Researcher: The target is a TonB C-terminal domain-containing protein from Flavobacterium.

Target sequence: MKKIILFFLLAFTTNSYCQELINDDTIYKLSEVEAKPDFEGGVEKLYKFVASNFLAPEKSGLKGKVIIEFIVEKDGSLTNMKITQDIGYGSAEAVLRVFQKSPKWNPGKKSGQIVRTLFVFPITINNVE

Starting minibinder sequence: SNYELGQKKLIFAIYVEQFIRLEKDGKDKKKEKKILKKIIELAKELSKDFVEWDIKARKEELQ

The predicted pose of the binder on its target:
Amino acid sequence: MKKIILFFLLAFTTNSYCQELINDDTIYKLSEVEAKPDFEGGVEKLYKFVASNFLAPEKSGLKGKVIIEFIVEKDGSLTNMKITQDIGYGSAEAVLRVFQKSPKWNPGKKSGQIVRTLFVFPITINNVE
Amino acid sequence: SNYELGQKKLIFAIYVEQFIRLEKDGKDKKKEKKILKKIIELAKELSKDFVEWDIKARKEELQ
Repeated sequence: MKKIILFFLLAFTTNSYCQELINDDTIYKLSEVEAKPDFEGGVEKLYKFVASNFLAPEKSGLKGKVIIEFIVEKDGSLTNMKITQDIGYGSAEAVLRVFQKSPKWNPGKKSGQIVRTLFVFPITINNVE
Repeated sequence: SNYELGQKKLIFAIYVEQFIRLEKDGKDKKKEKKILKKIIELAKELSKDFVEWDIKARKEELQ
């Protein structure tokens, strides 16, 4: 009798905990995570990836900053890409195309758990005259 | 600062890639020369290890 009741309580509690983990949609800021998401191989590998895939606008002497935001998902995929600062001449589109080609990242972690993290990446354009 | 250094590394990486593409194409030596001057300028502000690593990594990728 008591073992059956305990079994149902454990099953009920366990199911609710698993459901809570599966349905966690929270997006954390970089300041809120203990392990930040990162590009496989480190930040210099990220710079190489961006440079290899970035076709700078043809506008001579163009200078400025383009800022992209995206979510690093729990599986390391990048979603919800958004240009928050643009300098025109097709710069936003050029940056979007780069991150659309991105491999999976190492995801962020908070309290020992893999979490969704908002990532902000500036790219400085400094075309030659 | 870390932000400024990071952006210099990114600009350097972009210039190196542009230089390699222009050198391979061979059709715009004037732009190639301008970019090479920028690469040399930025290299003076960056660590020797980063510059060598970036150039080697790109050469391997293009082969």

Modeller: All structures and binding effects here come from computation, not measurement.

Researcher: Is the binder variant p.Asp54Met better than the start, worse, or a tie?

Modeller: Far better, by prediction, so it becomes the parent, the design that edits build on and are compared with. Asp54, in helix 3, has no steady partner, whereas methionine lies against target Lys48. Binder Trp53 also reaches that lysine, while Arg58 lets go. Lysine's long hydrocarbon stem plausibly suits a flexible, nonpolar neighbour.

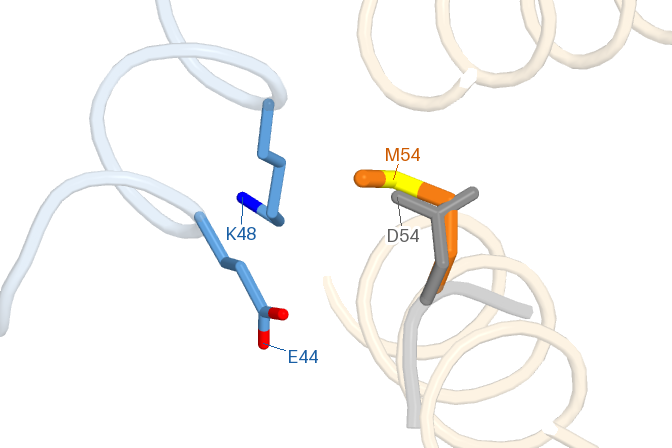
The p.Asp54Met site, with the old side chain gray, the new one orange, and target Glu44 and Lys48 blue. Each close-up shows one of several predicted models, with close polar atoms joined by dashes; only those that persist from model to model count as bonds in the text.

Researcher: What does p.Ile11Asn do to complex formation?

Modeller: It is predicted to leave it about the same, so the parent stays. In helix 1, Ile11 rests against target Thr124, and asparagine instead hydrogen-bonds to that residue's backbone. One interaction seems to compensate for the other.

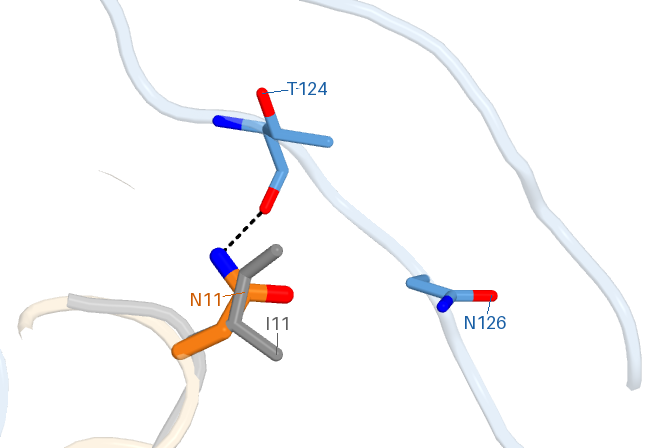
The p.Ile11Asn site with target Thr124 and Asn126.

Researcher: Does p.Glu17Ala hold the target more firmly than the parent does?

Modeller: No, far less firmly in the model. Glu17, in helix 1, lies across target Ala51 and Ser52, while alanine only grazes target Leu55. The binder shifts, and its Tyr3 and Gln7 lose contacts with target Lys65 and Pro122 respectively. The longer side chain may help seat this particular parent.

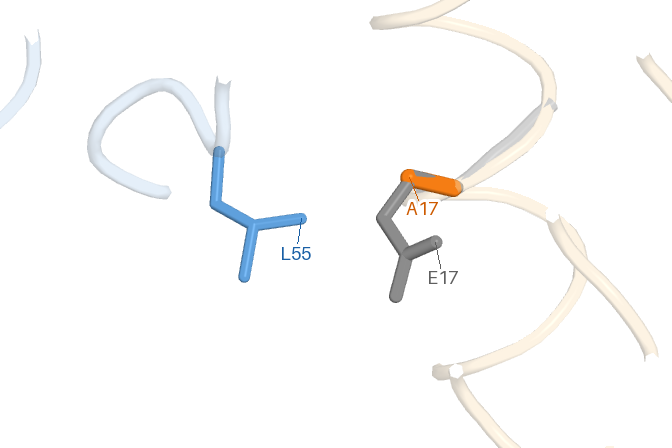
The p.Glu17Ala site with target Leu55, the old binder overlaid on the new pose.

Researcher: What happens if we combine p.Ile11Asn, p.Glu17Ala and p.Lys38Ala?

Modeller: Predicted binding gets much weaker. Asn11 only skims target residues 124 to 126, Ala17 has no stable contact, and position 38 in helix 2 still just brushes target Val128. The pose shifts, with the same contact changes elsewhere as for p.Glu17Ala alone, which suggests that edit is the main cause.

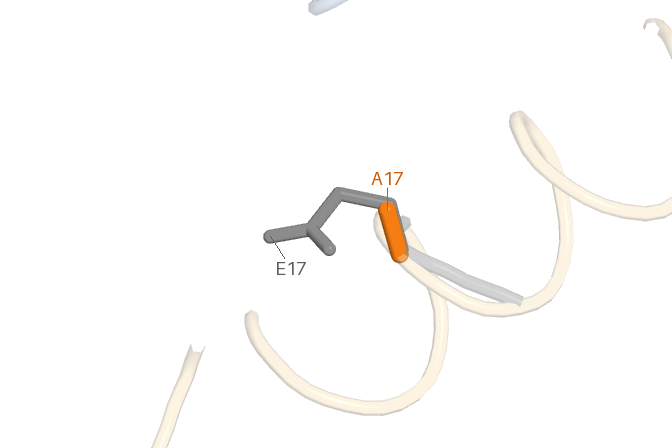
The p.Glu17Ala site, the old binder overlaid on the new pose, with no target residue near enough to draw.

Researcher: How would you tag p.Glu61Lys: better, worse or tie?

Modeller: Far worse, as modelled. Glu61, in helix 3, forms a salt bridge with target Lys48. Lysine removes that pairing and puts a positive charge near target Lys101, so repulsion probably replaces attraction. Binder Ile14 and Glu17 also come away from target Ala51.

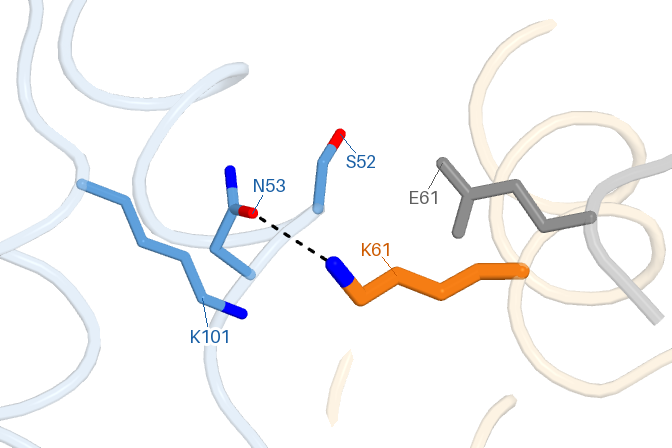
The p.Glu61Lys site with target Ser52, Asn53 and Lys101, the old binder overlaid on the new pose.

Researcher: What do you predict for complex formation with p.Trp53Tyr?

Modeller: It is expected to be essentially unaffected, and the parent stays. Trp53, in helix 3, spans target Glu44, Lys45 and Lys48, whereas tyrosine reaches only Glu44. The larger ring's extra coverage apparently adds little.

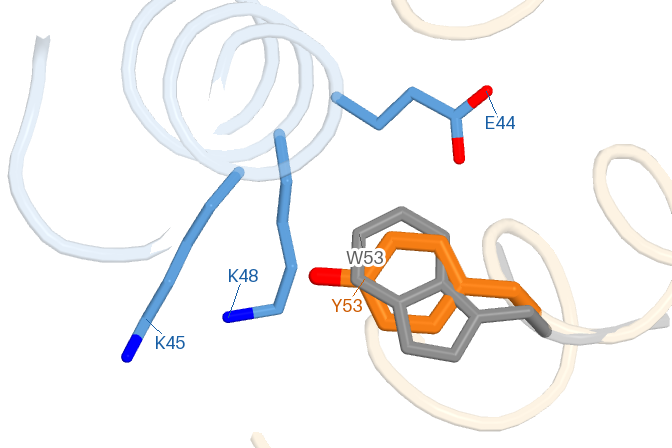
The p.Trp53Tyr site with target Glu44, Lys45 and Lys48.

Researcher: I'm curious whether p.Leu10Lys binds more firmly.

Modeller: No, it is predicted to bind far less firmly. Leu10, in helix 1, nestles among target Tyr47, Val50, Phe121 and Ile123. The variant cannot be placed reliably, so its contacts are unknown, but burying a charge in that hydrophobic pocket is likely to be costly.

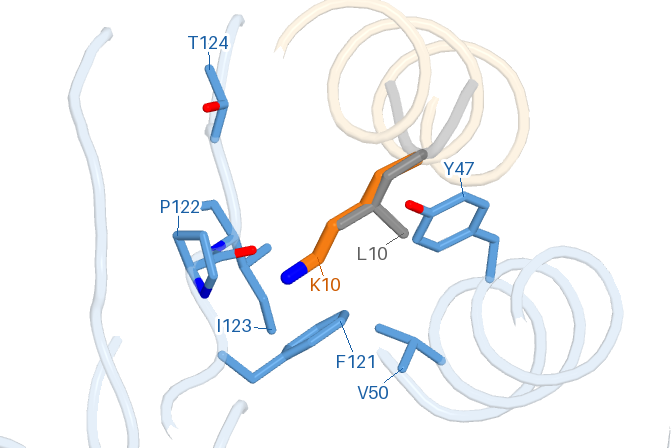
The p.Leu10Lys variant overlaid on the parent's pose, with target Tyr47, Val50, Phe121 and Ile123.

Researcher: What happens with p.Ile14Leu, p.Met54Leu and p.Glu61Met together?

Modeller: Computed binding gets much weaker. Leu14 in helix 1 keeps isoleucine's contacts with target Ala51 and Phe54, and Leu54 still meets target Lys48. Met61 loses the salt bridge to that lysine and finds no replacement. That loss is a plausible cause, though the altered shapes at 14 and 54 may matter too.

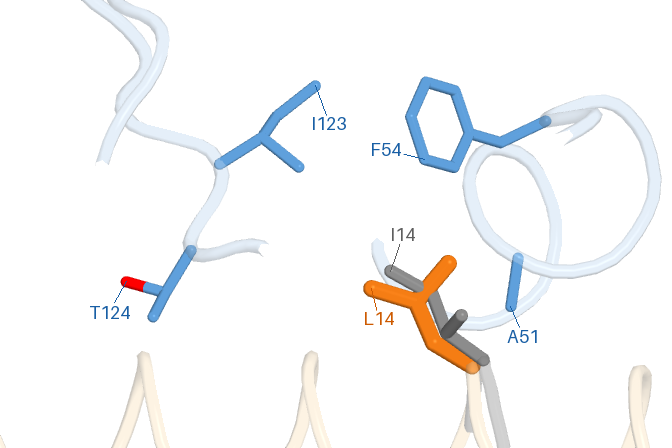
The p.Ile14Leu site with target Ala51, Phe54, Ile123 and Thr124.

Researcher: Better, worse or tie for p.Glu17Ala with p.Asp25Glu?

Modeller: Far worse in the prediction. Position 25, in helix 1, makes no lasting contact with either side chain. Ala17 again gives up target Ala51 and Ser52 for a glancing touch on Leu55, and the binder shifts, its Lys9 leaving target Tyr47. This resembles p.Glu17Ala alone.

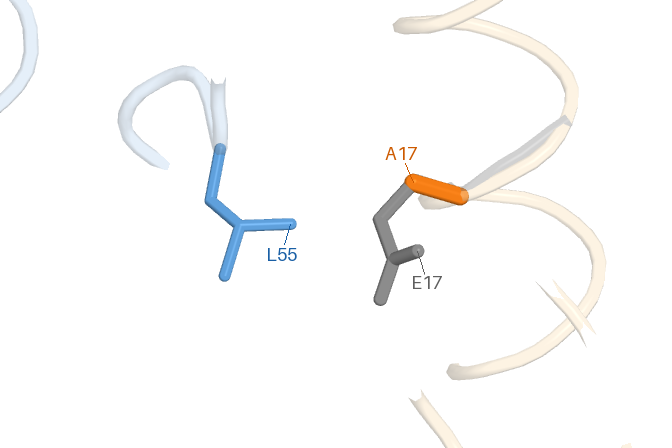
The p.Glu17Ala site beside target Leu55, with the old binder superimposed on the new pose.

Researcher: How does complex formation respond to p.Gln18Ser with p.Ile35Val?

Modeller: It is predicted to be disfavoured. In helix 1, serine loses the faint contacts of Gln18 with target Ala56 and Asn127. In helix 2, valine touches target Val128 just as Ile35 does. Two smaller side chains may fit more loosely, but the contacts explain little here.

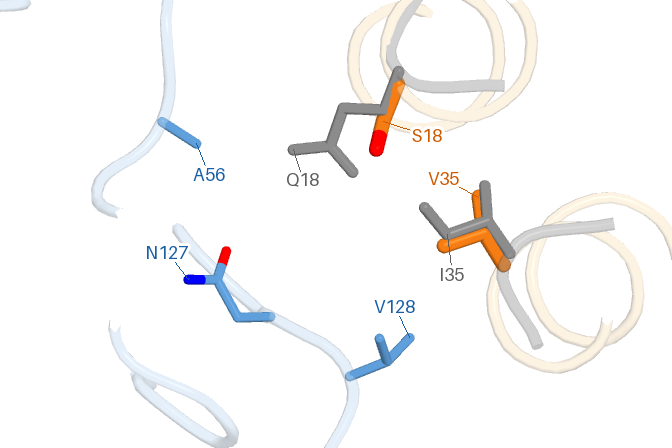
The p.Ile35Val and p.Gln18Ser sites with target Ala56, Asn127 and Val128.

Researcher: Would p.Arg21Glu leave the target more firmly bound?

Modeller: No, less firmly, according to the model. Arg21, in helix 1, hydrogen-bonds to the backbone of target Ser52 and Phe54, while glutamate finds no steady partner. Arginine can donate hydrogen bonds to backbone carbonyls and a carboxylate cannot, which probably explains the drop.

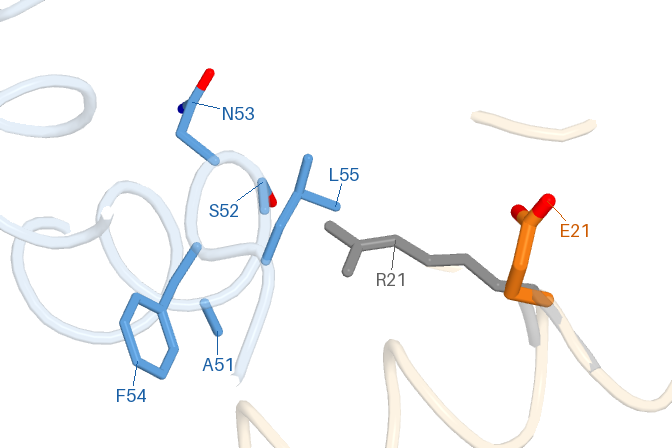
The p.Arg21Glu site with target residues Ala51 through Leu55.

Researcher: What if we go with p.Gly6Trp, p.Gln18Val and p.Glu61Arg?

Modeller: Predicted binding gets much weaker, and no trustworthy pose emerges. In the parent, Gly6 in helix 1 sits just beside target Tyr47, Gln18 skims target loops, and Glu61 pairs with target Lys48. Tryptophan could crowd the interface and arginine could repel the lysine, but the edits' effects cannot be separated.

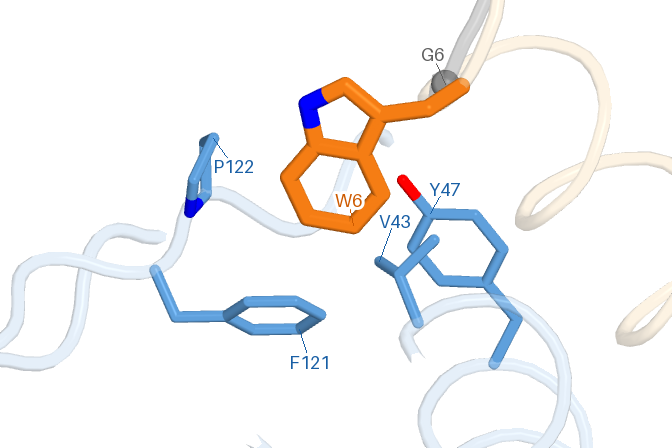
The p.Gly6Trp site overlaid on the parent's pose, with target Val43, Tyr47, Phe121 and Pro122.

Researcher: Which tag fits p.Gln7Tyr, p.Lys34Asn and p.Ile35Met together?

Modeller: Far worse, as computed. Tyr7, in helix 1, still touches target Pro122 but lacks glutamine's hydrogen bonds to Pro122 and Thr124. In helix 2, Asn34 loses lysine's hold on target Val128 and Glu129, while Met35 stays against Val128. Binder Tyr3 and Tyr15 lose hydrogen bonds too, suggesting a general loosening along the target's last strand and tail.

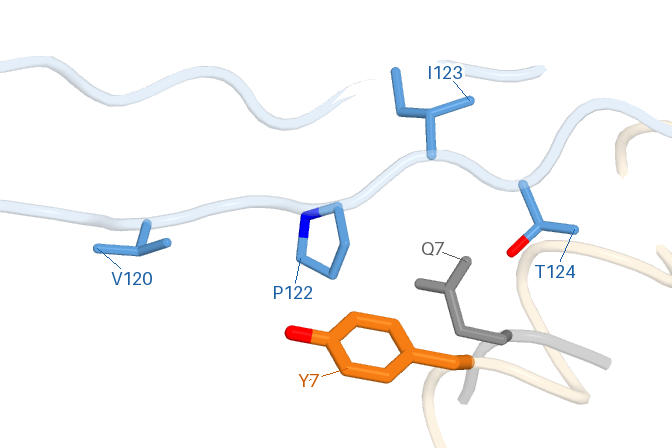
The p.Gln7Tyr site with target Val120, Pro122, Ile123 and Thr124.

Researcher: What is the outlook for complex formation with p.Gly6Glu, p.Glu17Ala and p.Ile35Thr?

Modeller: It is predicted to be strongly disfavoured. In the parent these positions face target Tyr47, the Ala51 and Ser52 pair, and Val128 respectively, but the variant's placement is too uncertain to read. Since p.Glu17Ala alone harms this parent, the result says little about the other two edits.

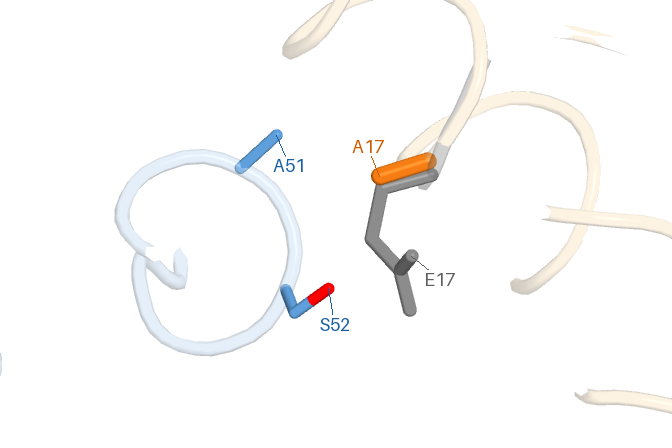
The p.Glu17Ala site with target Ala51 and Ser52.

Researcher: Is the target held more firmly with p.Tyr3Lys and p.Gln7Met?

Modeller: No, far less firmly by prediction, with no dependable pose. In helix 1, Tyr3 hydrogen-bonds to target Lys65 and leans on Pro122, while Gln7 bonds to the target strand at Pro122 and Thr124. Lysine could bring like charges together, and methionine lacks glutamine's amide, so either edit may contribute.

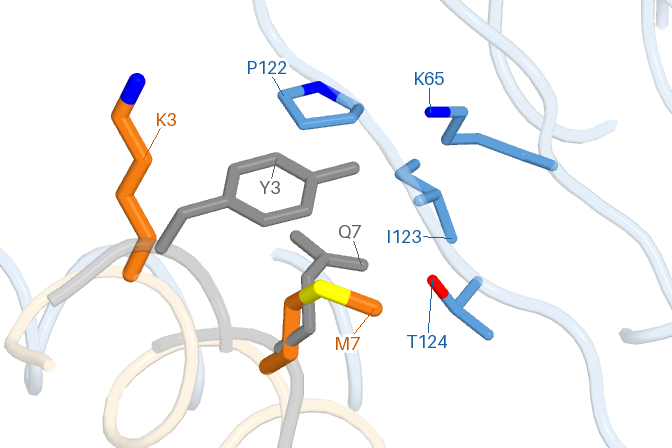
The p.Gln7Met and p.Tyr3Lys sites overlaid on the parent's pose, with target Lys65, Pro122, Ile123 and Thr124.

Researcher: What happens to binding with p.Gly6Glu and p.Arg58Leu?

Modeller: It improves in the model, and this variant becomes the parent. Glu6 lies against target Tyr47 and hydrogen-bonds to it, where glycine hardly reaches. In helix 3, Leu58 settles against target Lys48, which arginine only brushes. Both changes look complementary, so neither gets sole credit. Binder Met54 also gains target Tyr47, and target Ser52 trades its contacts with binder Glu17 and Arg21 for a hydrogen bond to Glu61.

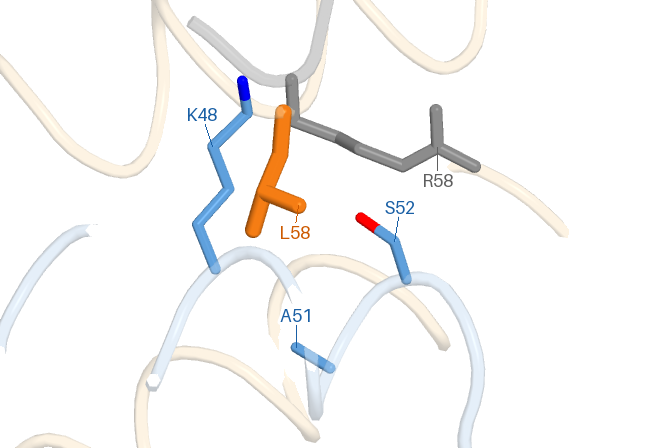
The p.Arg58Leu site with target Lys48, Ala51 and Ser52.

Researcher: Is the combination of p.Ile11Leu, p.Glu17Ala and p.Asp25Glu better, worse or a tie?

Modeller: Better, as predicted, and all three edits carry into the new parent. Position 11 moves from target Thr124 to Asn126, Ala17 keeps the contact with target Ala51, and position 25 remains unengaged. Binder Arg21 gains hydrogen bonds to the backbone of target Ala51 and Ser52, and binder Tyr15 settles against Asn126.

The cost of p.Glu17Ala therefore seems to depend on context. Perhaps glutamate matters less once it has left target Ser52, or perhaps Leu11 compensates.

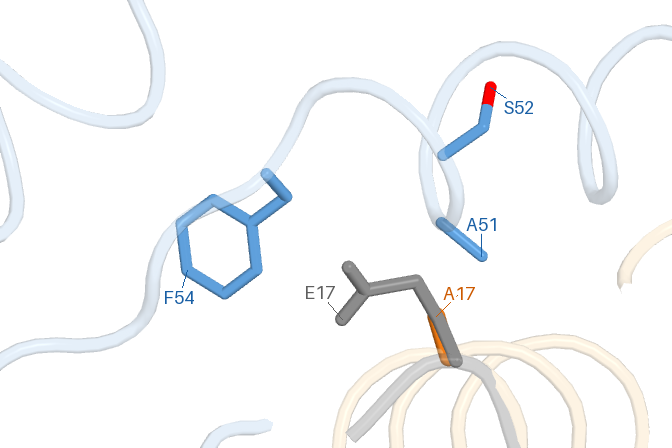
The p.Glu17Ala site with target Ala51, Ser52 and Phe54.

Researcher: What effect does p.Ile35Gln have on complex formation?

Modeller: Little or none is predicted, so the parent stays. Ile35 sits against target Val128, which glutamine merely grazes. Binder Tyr3 and Gln7 lose some contacts, while Leu11, Ala13 and Gln18 gain others, and these changes may cancel.

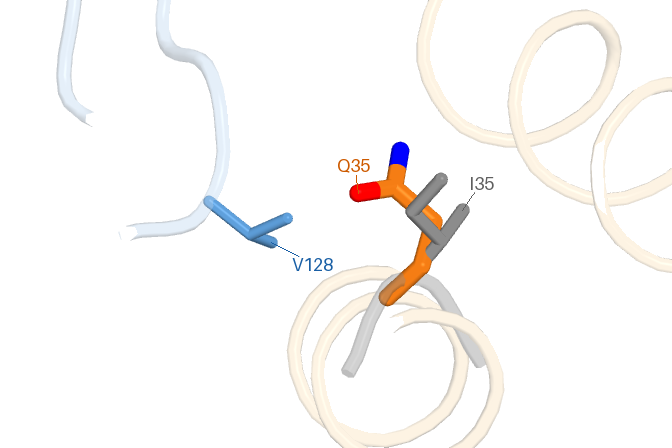
The p.Ile35Gln site with target Val128.

Researcher: Do p.Ala57Arg and p.Leu58Tyr give a firmer hold than the parent?

Modeller: No, the predicted hold is far weaker. Both helix 3 positions still meet target Lys48, but Arg57 brings a positive charge near target Lys45. Tyr58 hydrogen-bonds to target Ser52 and the Lys48 backbone, yet loses leucine's close fit against Ala51 and Ser52. Binder Met54 also leaves target Tyr47. Repulsion and added bulk may outweigh the new bonds.

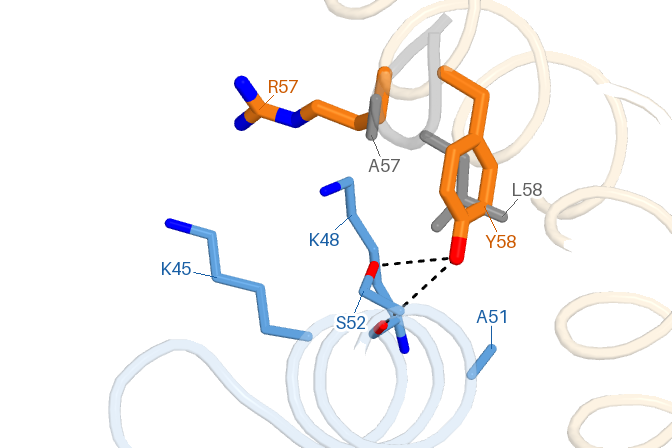
The p.Leu58Tyr and p.Ala57Arg sites with target Lys45, Lys48, Ala51 and Ser52.

Researcher: Which design is best overall?

Modeller: The current parent, carrying p.Gly6Glu, p.Ile11Leu, p.Glu17Ala, p.Asp25Glu, p.Asp54Met and p.Arg58Leu. It is predicted to bind far better than the start, with a confidently modelled interface.

Final sequence: SNYELEQKKLLFAIYVAQFIRLEKEGKDKKKEKKILKKIIELAKELSKDFVEWMIKALKEELQ

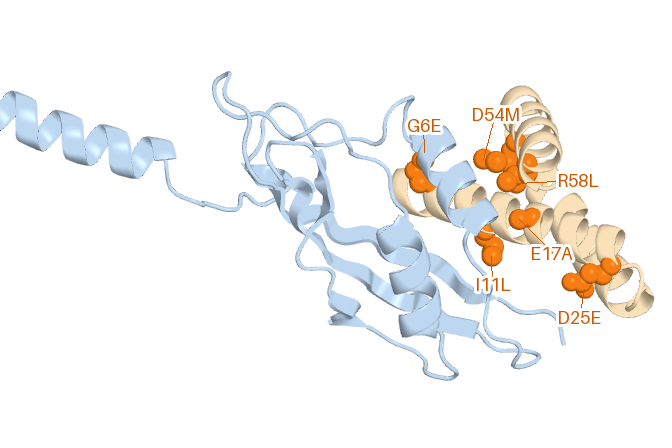
The whole final complex, target pale blue and binder pale orange, with side chains that differ from the start as orange spheres.

Researcher: What does this target want from a binder?

Modeller: On helix 1, the predictions favour a hydrophobic centre ringed by hydrogen bonds. Leu10 fills the target pocket of Tyr47, Val50, Phe121 and Ile123, and Ile14 covers target Ala51 and Phe54. Around them, binder Tyr3 and Glu6 bond to target Lys65 and Tyr47, while binder Gln7, Tyr15 and Arg21 engage the target's backbone.

On helix 3, they favour nonpolar side chains around target Lys48, supplied by Met54, Ala57 and Leu58, with acidic Glu61 meeting its charge. Helix 2 covers target Val128, though its position 35 tolerates glutamine. Binder position 11 also allows some variety, and 53 accepts tyrosine as well as tryptophan.

The predictions argue against lysine at binder position 10, an acid at 21 and a positive charge at 61. Less certainly, because the edits come in combinations, they discourage replacing Tyr3 or Gln7 and putting arginine at 57 beside tyrosine at 58. Alanine at 17 is favoured only in the company of the final design's other edits, so it should not be copied without them.